# A nanobody on the helical face of a bacterial ATPase

The surface covered by this nanobody belonged to an ATPase with chaperone activity from Betaproteobacteria, and the sequence used may be a single domain of that protein. The site comprised two helical stretches and the loops that follow them, with acidic and polar side chains lying beside a patch of leucine, methionine and valine.

Target sequence: MSHDEDLHRDSQVMVPPSFVALYLRPGSSKPTDTRAHIAQRHELCEDMAQMLSEQAATQRAVLSVTEHDVLLRVGRGLLASINVFSPAEARWVLRRLAELLDWPPLPDEALAEEGGAPPA

Starting nanobody: QVQLVETGGGLVQTGGSLRLSCKASGRISGVLALGWFRQAPGKERDFVAKILRRSGYKTYADSVKGRFTISRDNASNMVYLLMNNLKPEDTAVYYCAAESFSLFDYFDLESEYYWGQGTQVTVSS

The predicted pose of the binder on its target:
């Protein structure tokens, strides 16, 4: 019974634990937003990562820059898109992008100035 | 670089139903959301419904909840609006819209919105 419902709910988006964690308060398993909204945010972030993976690989080849440089520049662009993504979502998209491209992930400290430190 | 073409508008009686279709073409890989807006004579363009391209998550204006259903067919790049229990106040030009993103020079992330030319829906008393 529940397995059939789970299969139908697969079409409603399965959200990985790494994304759900963005919506949990410390010490709580209760998300800070609705399940439907979190799922929608996850699918937006995943679609963004998929879309970026094709464009980033193409532009890297043209510009002859390193994988690290591409991730750094894309990460700054994602973090600057504050009307679209929260900082946590932007960092999740960037990590997912690196996974899709099979590139080494960017260390979190590489974007630390965006993560709340006063601008240098 | 995204083209949107609406079809399915027309004249319908109060209480009737109509299904609008929108075909998306061009550089649709960057499209994250497709949706419908409407504009009645002398009024501003109002949100009706949207659907996220990958997840299928749907959002509706309060005025159409329970009466209108948005859906998609990603294989054909189509989005649909099924309008039931139509009322004269639903009379408007209905526009398909797309929210798109792309990387430009030196990985500048830019958003863009695309609009179809609209299809007239007229609901008679």
């Amino acid at each position: 019974m529940s397995h059939d419902e789970d299969l139908h709910r697969d079409s409603q988006v399965m959200v990985p634990p790494s994304f759900v964690a963005l919506y949990l308060r410390p010490g709580s398993s209760k998300p800070t937003d609705t399940r439907a909204h979190i799922a929608q945010r996850h699918e937006l972030c995943e679609d963004m990562a998929q879309m970026l993976s094709e464009q980033a690989a193409t532009q890297r080849a043209v510009l002859s820059v390193t994988e690290h440089d591409v991730l750094l520049r894309v990460g700054r662009g994602l973090l600057a898109s504050i009307n679209v993504f929260s900082p946590a979502e932007a960092r999740w998209v960037l990590r997912r992008l690196a996974e899709l491209l099979d590139w080494p992930p960017l260390p979190d400290e590489a974007l630390a100035e965006e993560g709340g430190a006063p601008p240098a | 670089q995204v083209q949107l073409v609406e079809t399915g508008g027309g004249l319908v009686q109060t209480g009737g139903s109509l299904r609008l279709s929108c075909k998306a073409s061009g550089r649709i890989s960057g499209v994250l959301a497709l949706g419908w807006f409407r504009q009645a004579p002398g009024k501003e363009r109002d949100f009706v419904a949207k659907i996220l391209r990958r997840s299928g998550y749907k959002t509706y204006a309060d005025s159409v909840k329970g009466r209108f259903t948005i859906s998609r067919d990603n294989a054909s790049n189509m989005v649909y609006l099924l309008m039931n229990n139509l009322k004269p106040e639903d009379t408007a030009v209905y526009y398909c819209a797309a929210e798109s993103f792309s990387l430009f020079d030196y990985f500048d992330l830019e958003s863009e919105y695309y609009w179809g030319q609209g299809t007239q829906v007229t609901v008679s008393s």

All structures and binding effects here were model predictions, and experiments might show something different. Numbering runs sequentially along each chain, without an antibody scheme, and residues belong to the binder unless assigned to the target. Each trial edited the best design so far, called the current lead.

## The polar contacts of CDR2 and CDR3

Trial 1 changed Ser111 to Arg in CDR3, where the serine had no steady contact with the target. Predicted binding improved over the starting design, and the variant became the current lead. Arg111 only grazed target Val84, so the contacts did not explain the gain.

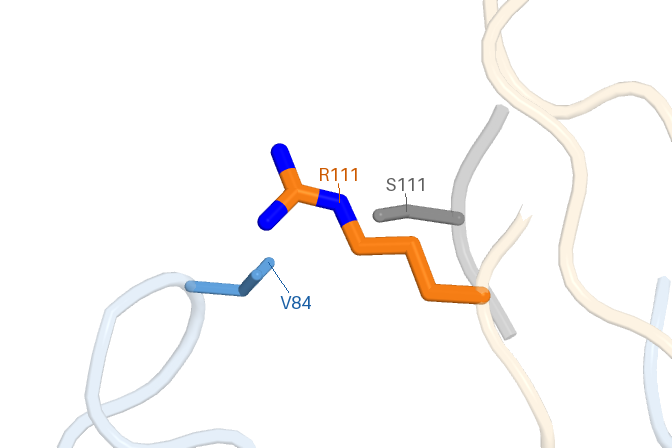
Ser111 to Arg beside target Val84, with the old side chain in gray, the new one in orange and the target in blue. These views use one predicted model apiece and draw its polar contacts as dashes; the text counts only contacts that most of the models share.

Trial 2 combined Arg54 to Asn in CDR2 with Ser102 to Arg in CDR3. Arg54 had a salt bridge with target Glu54, lay against target Gln50 and made a backbone hydrogen bond to target Asp47, while Ser102 brushed target Gln55. Under these edits, predicted binding was worse, and both were dropped. Asn54 packed and hydrogen-bonded only with target Asp47, and Arg102 remained peripheral. Losing the salt bridge was a plausible cause, though the pairing left this uncertain.

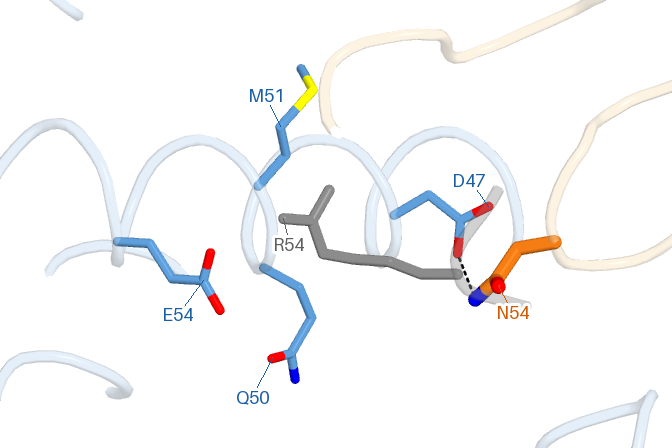
Arg54 to Asn, with target Asp47, Gln50, Met51 and Glu54.

Trial 3 changed Phe104 to Asn in CDR3, where the phenylalanine had scarcely reached target Gln59. The variant was compared with the current lead, and its predicted binding was judged better, so it was kept. Asn104 made equally little contact. A small polar group may have suited this position better than a ring with little to pack against.

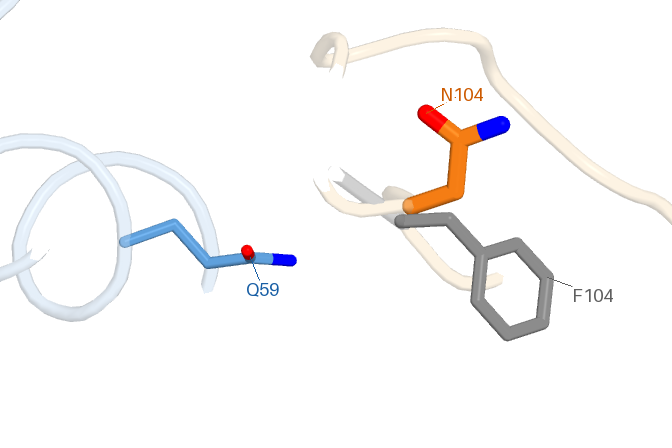
Phe104 to Asn beside target Gln59.

Trial 4 paired Ser55 to Asp in CDR2 with Tyr106 to Thr in CDR3. Ser55 had hydrogen-bonded to target Glu43 and Asp47, and Tyr106 had a backbone hydrogen bond to target Arg73. Predicted binding deteriorated sharply versus the current lead, and the pair was discarded. The nanobody shifted on the target: Thr106 kept the backbone bond, but Asp55 had no steady partner and Leu32 left target Leu44 and Asp47. Repulsion between the new carboxylate and the target's acids was a likely contributor.

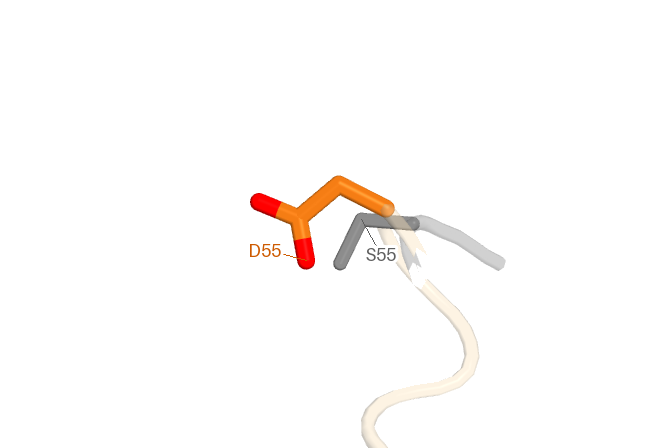
Ser55 to Asp, with the old binder laid onto the new pose and no target residue close enough to draw.

## The nonpolar patch and the edge at target Glu43

Trial 5 changed Leu103 to Ile in CDR3. The leucine had rested on target Leu52, Gln55, Ala56 and Val74, with backbone hydrogen bonds to target Gln55 and Gln59. Under this edit, predicted binding was essentially unaffected, and leucine stayed. Ile103 reproduced these contacts, suggesting that the patch accepted either branching pattern.

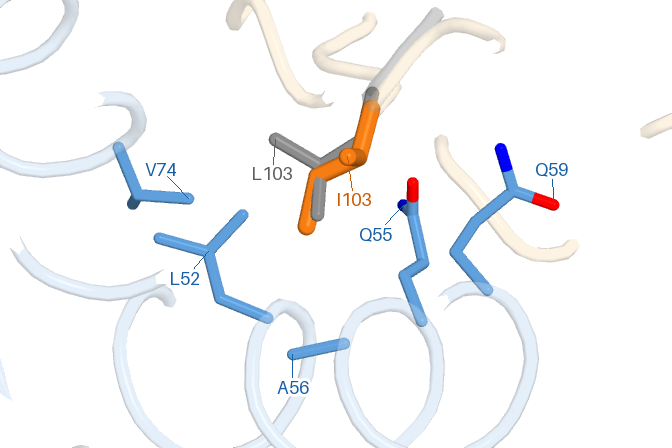
Leu103 to Ile among target Leu52, Gln55, Ala56, Gln59 and Val74.

Trial 6 joined Tyr57 to Arg in CDR2 with Glu99 to Leu in CDR3. Tyr57 had lain against target Gln40 and Glu43, while Glu99 had grazed target Val84. Set against the current lead, the variant was judged better in predicted binding, and both edits were carried forward. Arg57 kept the packing and added a salt bridge with target Glu43, while Leu99 settled against target Val84. Either the charge pairing or the new hydrophobic contact could have helped.

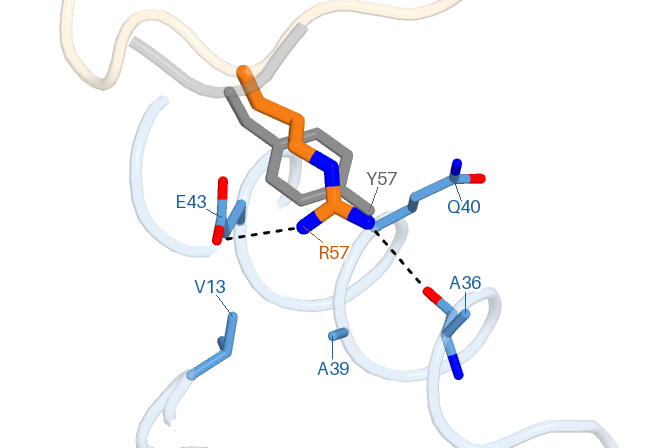
Tyr57 to Arg, with target residues including Gln40 and Glu43.

Trial 7 tested Arg57 to Asn with Tyr106 to Gln. Arg57 had been paired with target Glu43, and Tyr106 had its backbone bond to target Arg73. Predicted binding held about steady versus the current lead, which was retained. Asn57 hydrogen-bonded to target Glu43, and Gln106 preserved the backbone bond. A neutral hydrogen bond apparently could replace the salt bridge, unless the two edits offset each other.

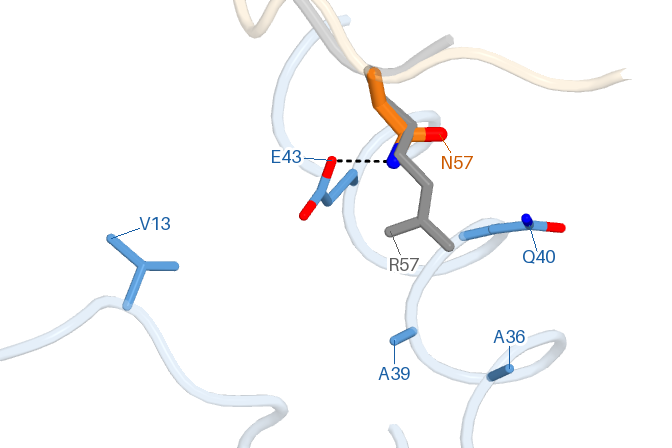
Arg57 to Asn, with target residues including Gln40 and Glu43.

Trial 8 changed the binder's Leu52 to Arg in CDR2, where the leucine had covered target Glu43, Leu44 and Asp47. Under this edit, modelled binding was worse, and it was dropped. Arg52 formed a salt bridge with target Glu43 and a hydrogen bond to the backbone of target Gln40. However, it also approached target Arg41, and Ser55 lost its bonds to target Asp47. Like-charge repulsion and the disturbed neighbor probably outweighed the new bonds.

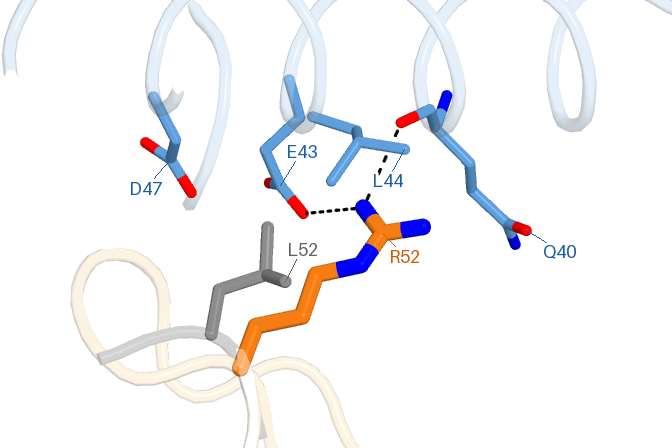
Leu52 to Arg, with target Gln40, Glu43, Leu44 and Asp47.

## CDR1 and the flanks of CDR3

Trial 9 changed Asn104 to His. In the current lead, the asparagine made a backbone hydrogen bond to target Gln59. The variant's predicted binding was judged worse, so asparagine stayed. His104 kept the bond, leaving no clear explanation in the contacts, although both ring-bearing residues at this position had fared worse than asparagine.

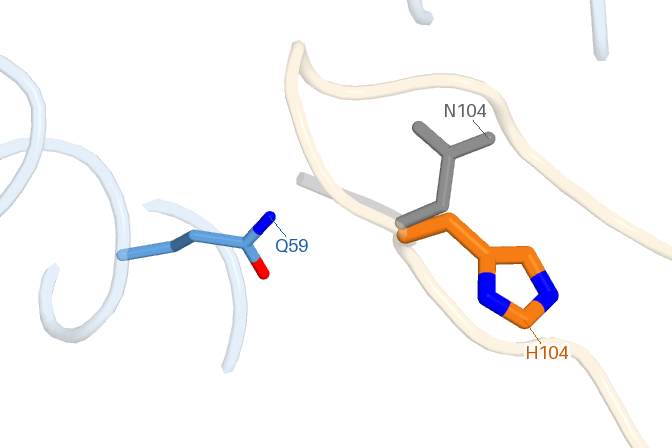
Asn104 to His beside target Gln59.

Trial 10 combined Leu32 to Arg in CDR1 with Ser102 to Ala. Leu32 had sat on target Leu44, Asp47 and Met48, while Ser102 brushed target Gln55. Predicted binding deteriorated greatly versus the current lead, and neither edit was kept. Arg32 gained a salt bridge with target Asp47 but left target Leu44 and Met48. The nanobody moved, and Ser55 lost its bonds to target Asp47. Since Ala102 stayed peripheral, replacing a hydrophobic contact with a charge seemed the likelier cause, though it was not isolated.

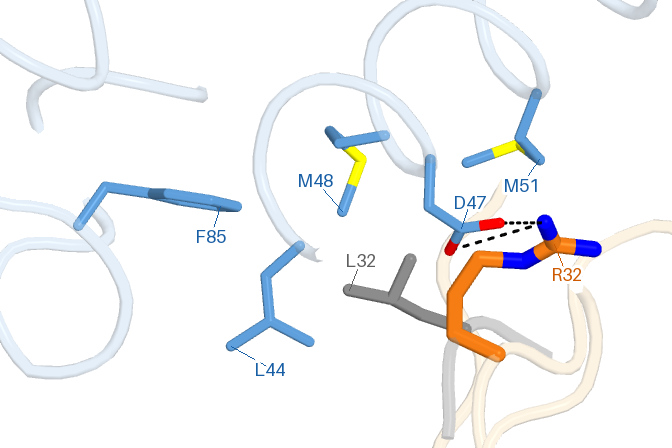
Leu32 to Arg, with target Leu44, Asp47, Met48, Met51 and Phe85.

Trial 11 changed Leu99 to Ile, where the leucine had packed against target Val84. Under this edit, expected binding was about the same, and leucine was retained. Ile99 only skimmed the valine, suggesting that close packing here was not critical.

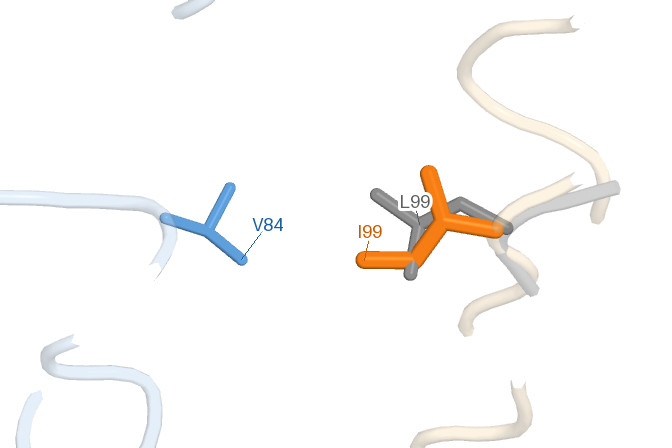
Leu99 to Ile beside target Val84.

Trial 12 changed Ser29 to Leu in CDR1, where the serine had lightly contacted target Met51 and Gln55. Compared with the current lead, the variant was judged worse in predicted binding and set aside. Leu29 lay against target Glu54, and Arg111 lost a hydrogen bond it had by then made to target Asn83. A nonpolar group may have been a poor neighbor for the carboxylate that paired with the binder's Arg54.

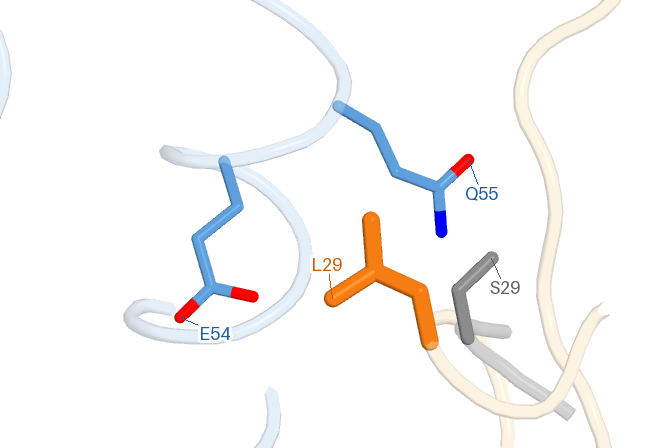
Ser29 to Leu beside target Glu54 and Gln55.

## Along the acidic helix

Trial 13 changed Arg54 to His. The arginine had stretched along target Asp47 and Gln50 to its salt bridge with target Glu54. Predicted binding deteriorated steeply versus the current lead, so arginine stayed. His54 retained only the packing on target Asp47. Like asparagine, histidine is shorter than arginine and usually uncharged, so this single edit supported a need for reach and positive charge.

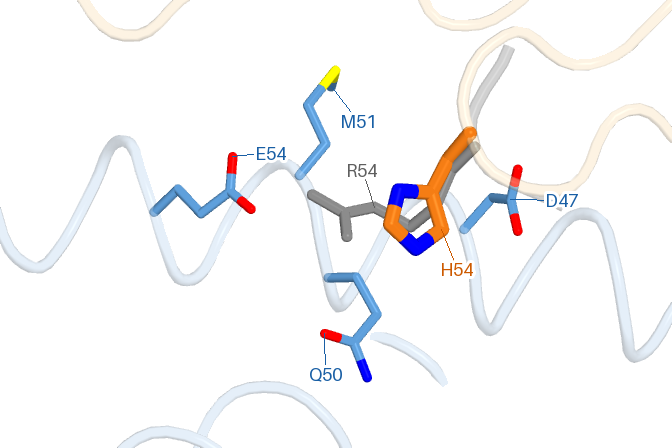
Arg54 to His, with target Asp47, Gln50, Met51 and Glu54.

Trial 14 paired Gly30 to Ser in CDR1 with Arg57 to Ser. Gly30 had grazed target Met51 and Gln55, while Arg57 lay on target Gln40 and formed its salt bridge with target Glu43. Under these edits, predicted binding was better, and the variant became the current lead. Ser30 remained marginal, Ser57 packed and hydrogen-bonded with target Glu43, and Leu32 gained contact with target Met51. Neither edit could be credited alone, but the salt bridge again appeared dispensable.

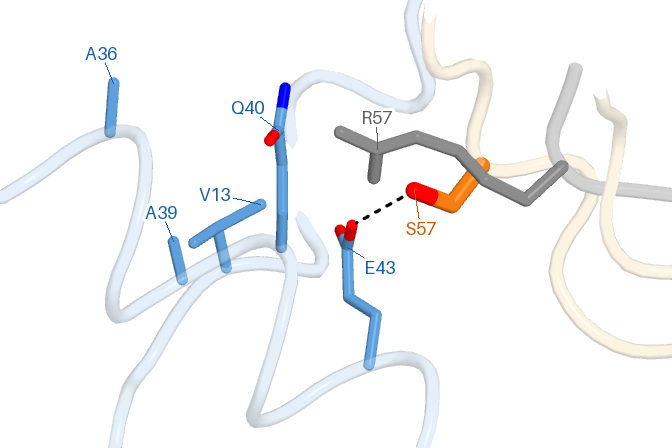
Arg57 to Ser, with target residues including Gln40 and Glu43.

Trial 15 changed the binder's Leu52 to Met, where the leucine still covered target Glu43, Leu44 and Asp47. The variant's computed binding was judged worse than the current lead's, and it was dropped. Met52 lost the contact with target Glu43 while keeping the others. Branched leucine probably fitted this spot better than the longer, more flexible methionine or arginine.

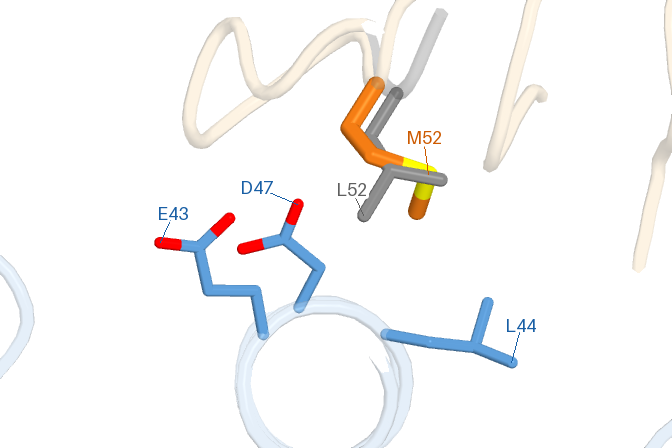
Leu52 to Met, with target Glu43, Leu44 and Asp47.

## CDR3 across the two helices

Trial 16 combined Ser102 to Leu with Leu103 to Ile. Ser102 had brushed target Gln55, and Leu103 had rested on target Leu52, Gln55 and Ala56. Predicted binding held roughly steady versus the current lead, and neither edit was adopted. Leu102 found no new partner. Ile103 added target Val74, while Phe107 left target Ala56 and Leu109 left target Met48, so gains and losses may have balanced.

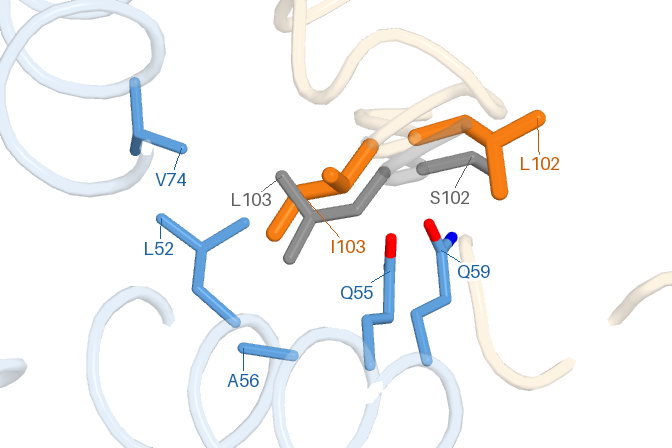
Leu103 to Ile and Ser102 to Leu, with target Leu52, Gln55, Ala56, Gln59 and Val74.

Trial 17 paired Leu109 to Thr with Arg111 to Thr. Leu109 had nestled against target Met48, Gly77 and Leu78, while Arg111 skimmed target Ser81, Asn83 and Val84. Under these edits, predicted binding was worse, and both were dropped. Thr111 hydrogen-bonded to target Ser81 and packed against target Val84, but Thr109 made only glancing contacts. The lost leucine packing may have cost more than the new bond supplied, although removing Arg111 could also have mattered.

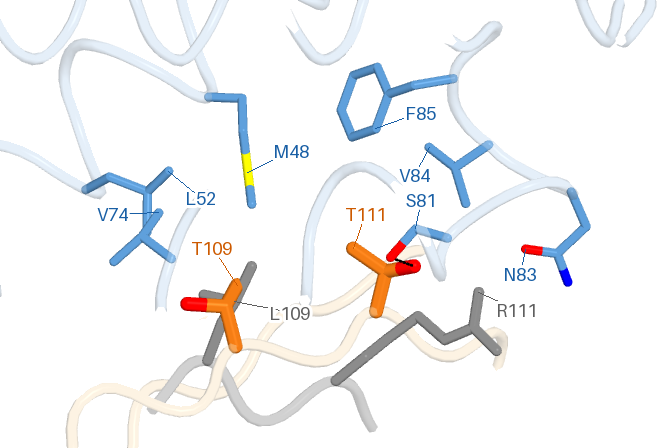
Leu109 to Thr and Arg111 to Thr, with target residues including Met48, Val74, Ser81 and Val84.

## The whole interface

The best design came from trial 14, and its predicted binding was far better than that of the start, with a confidently modelled interface. Relative to the start, it carried Gly30 to Ser, Tyr57 to Ser, Glu99 to Leu, Phe104 to Asn and Ser111 to Arg.

Final nanobody: QVQLVETGGGLVQTGGSLRLSCKASGRISSVLALGWFRQAPGKERDFVAKILRRSGSKTYADSVKGRFTISRDNASNMVYLLMNNLKPEDTAVYYCAALSFSLNDYFDLEREYYWGQGTQVTVSS

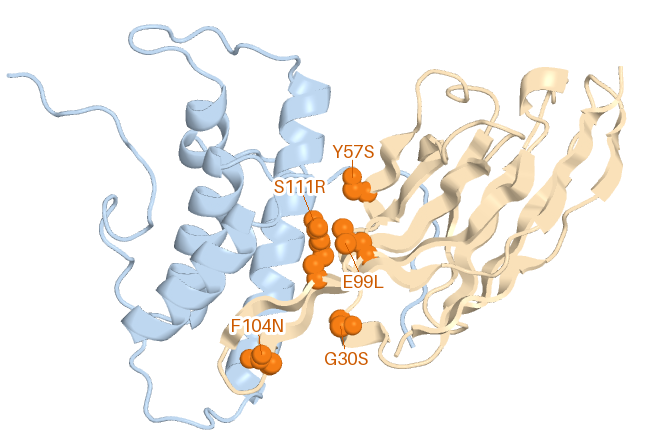
The whole final complex, with the target in pale blue, the binder in pale orange and the side chains that differ from the start as orange spheres.

Along the acidic helix, the predictions favored a long, positive side chain at binder position 54 to reach target Glu54, and small, neutral hydrogen-bonding residues at 55 and 57 for target Asp47 and Glu43. They favored leucines at binder positions 32 and 52 over the nonpolar surface around target Leu44.

In CDR3, the favored designs had leucine or isoleucine at 99 and 103, leucine at 109, asparagine at 104 and arginine at 111. Phe101 and Phe107 supplied further packing, and Asp108 paired with target Arg73, though these three were never edited.

The predictions argued against shortening Arg54, placing a ring at 104, or putting leucine at 29 or methionine at 52. Less directly, paired edits argued against an acid at 55 and a small polar residue at 109. Designs that traded the binder's Leu32 or Leu52 for arginine were also disfavored, even though each gained a salt bridge.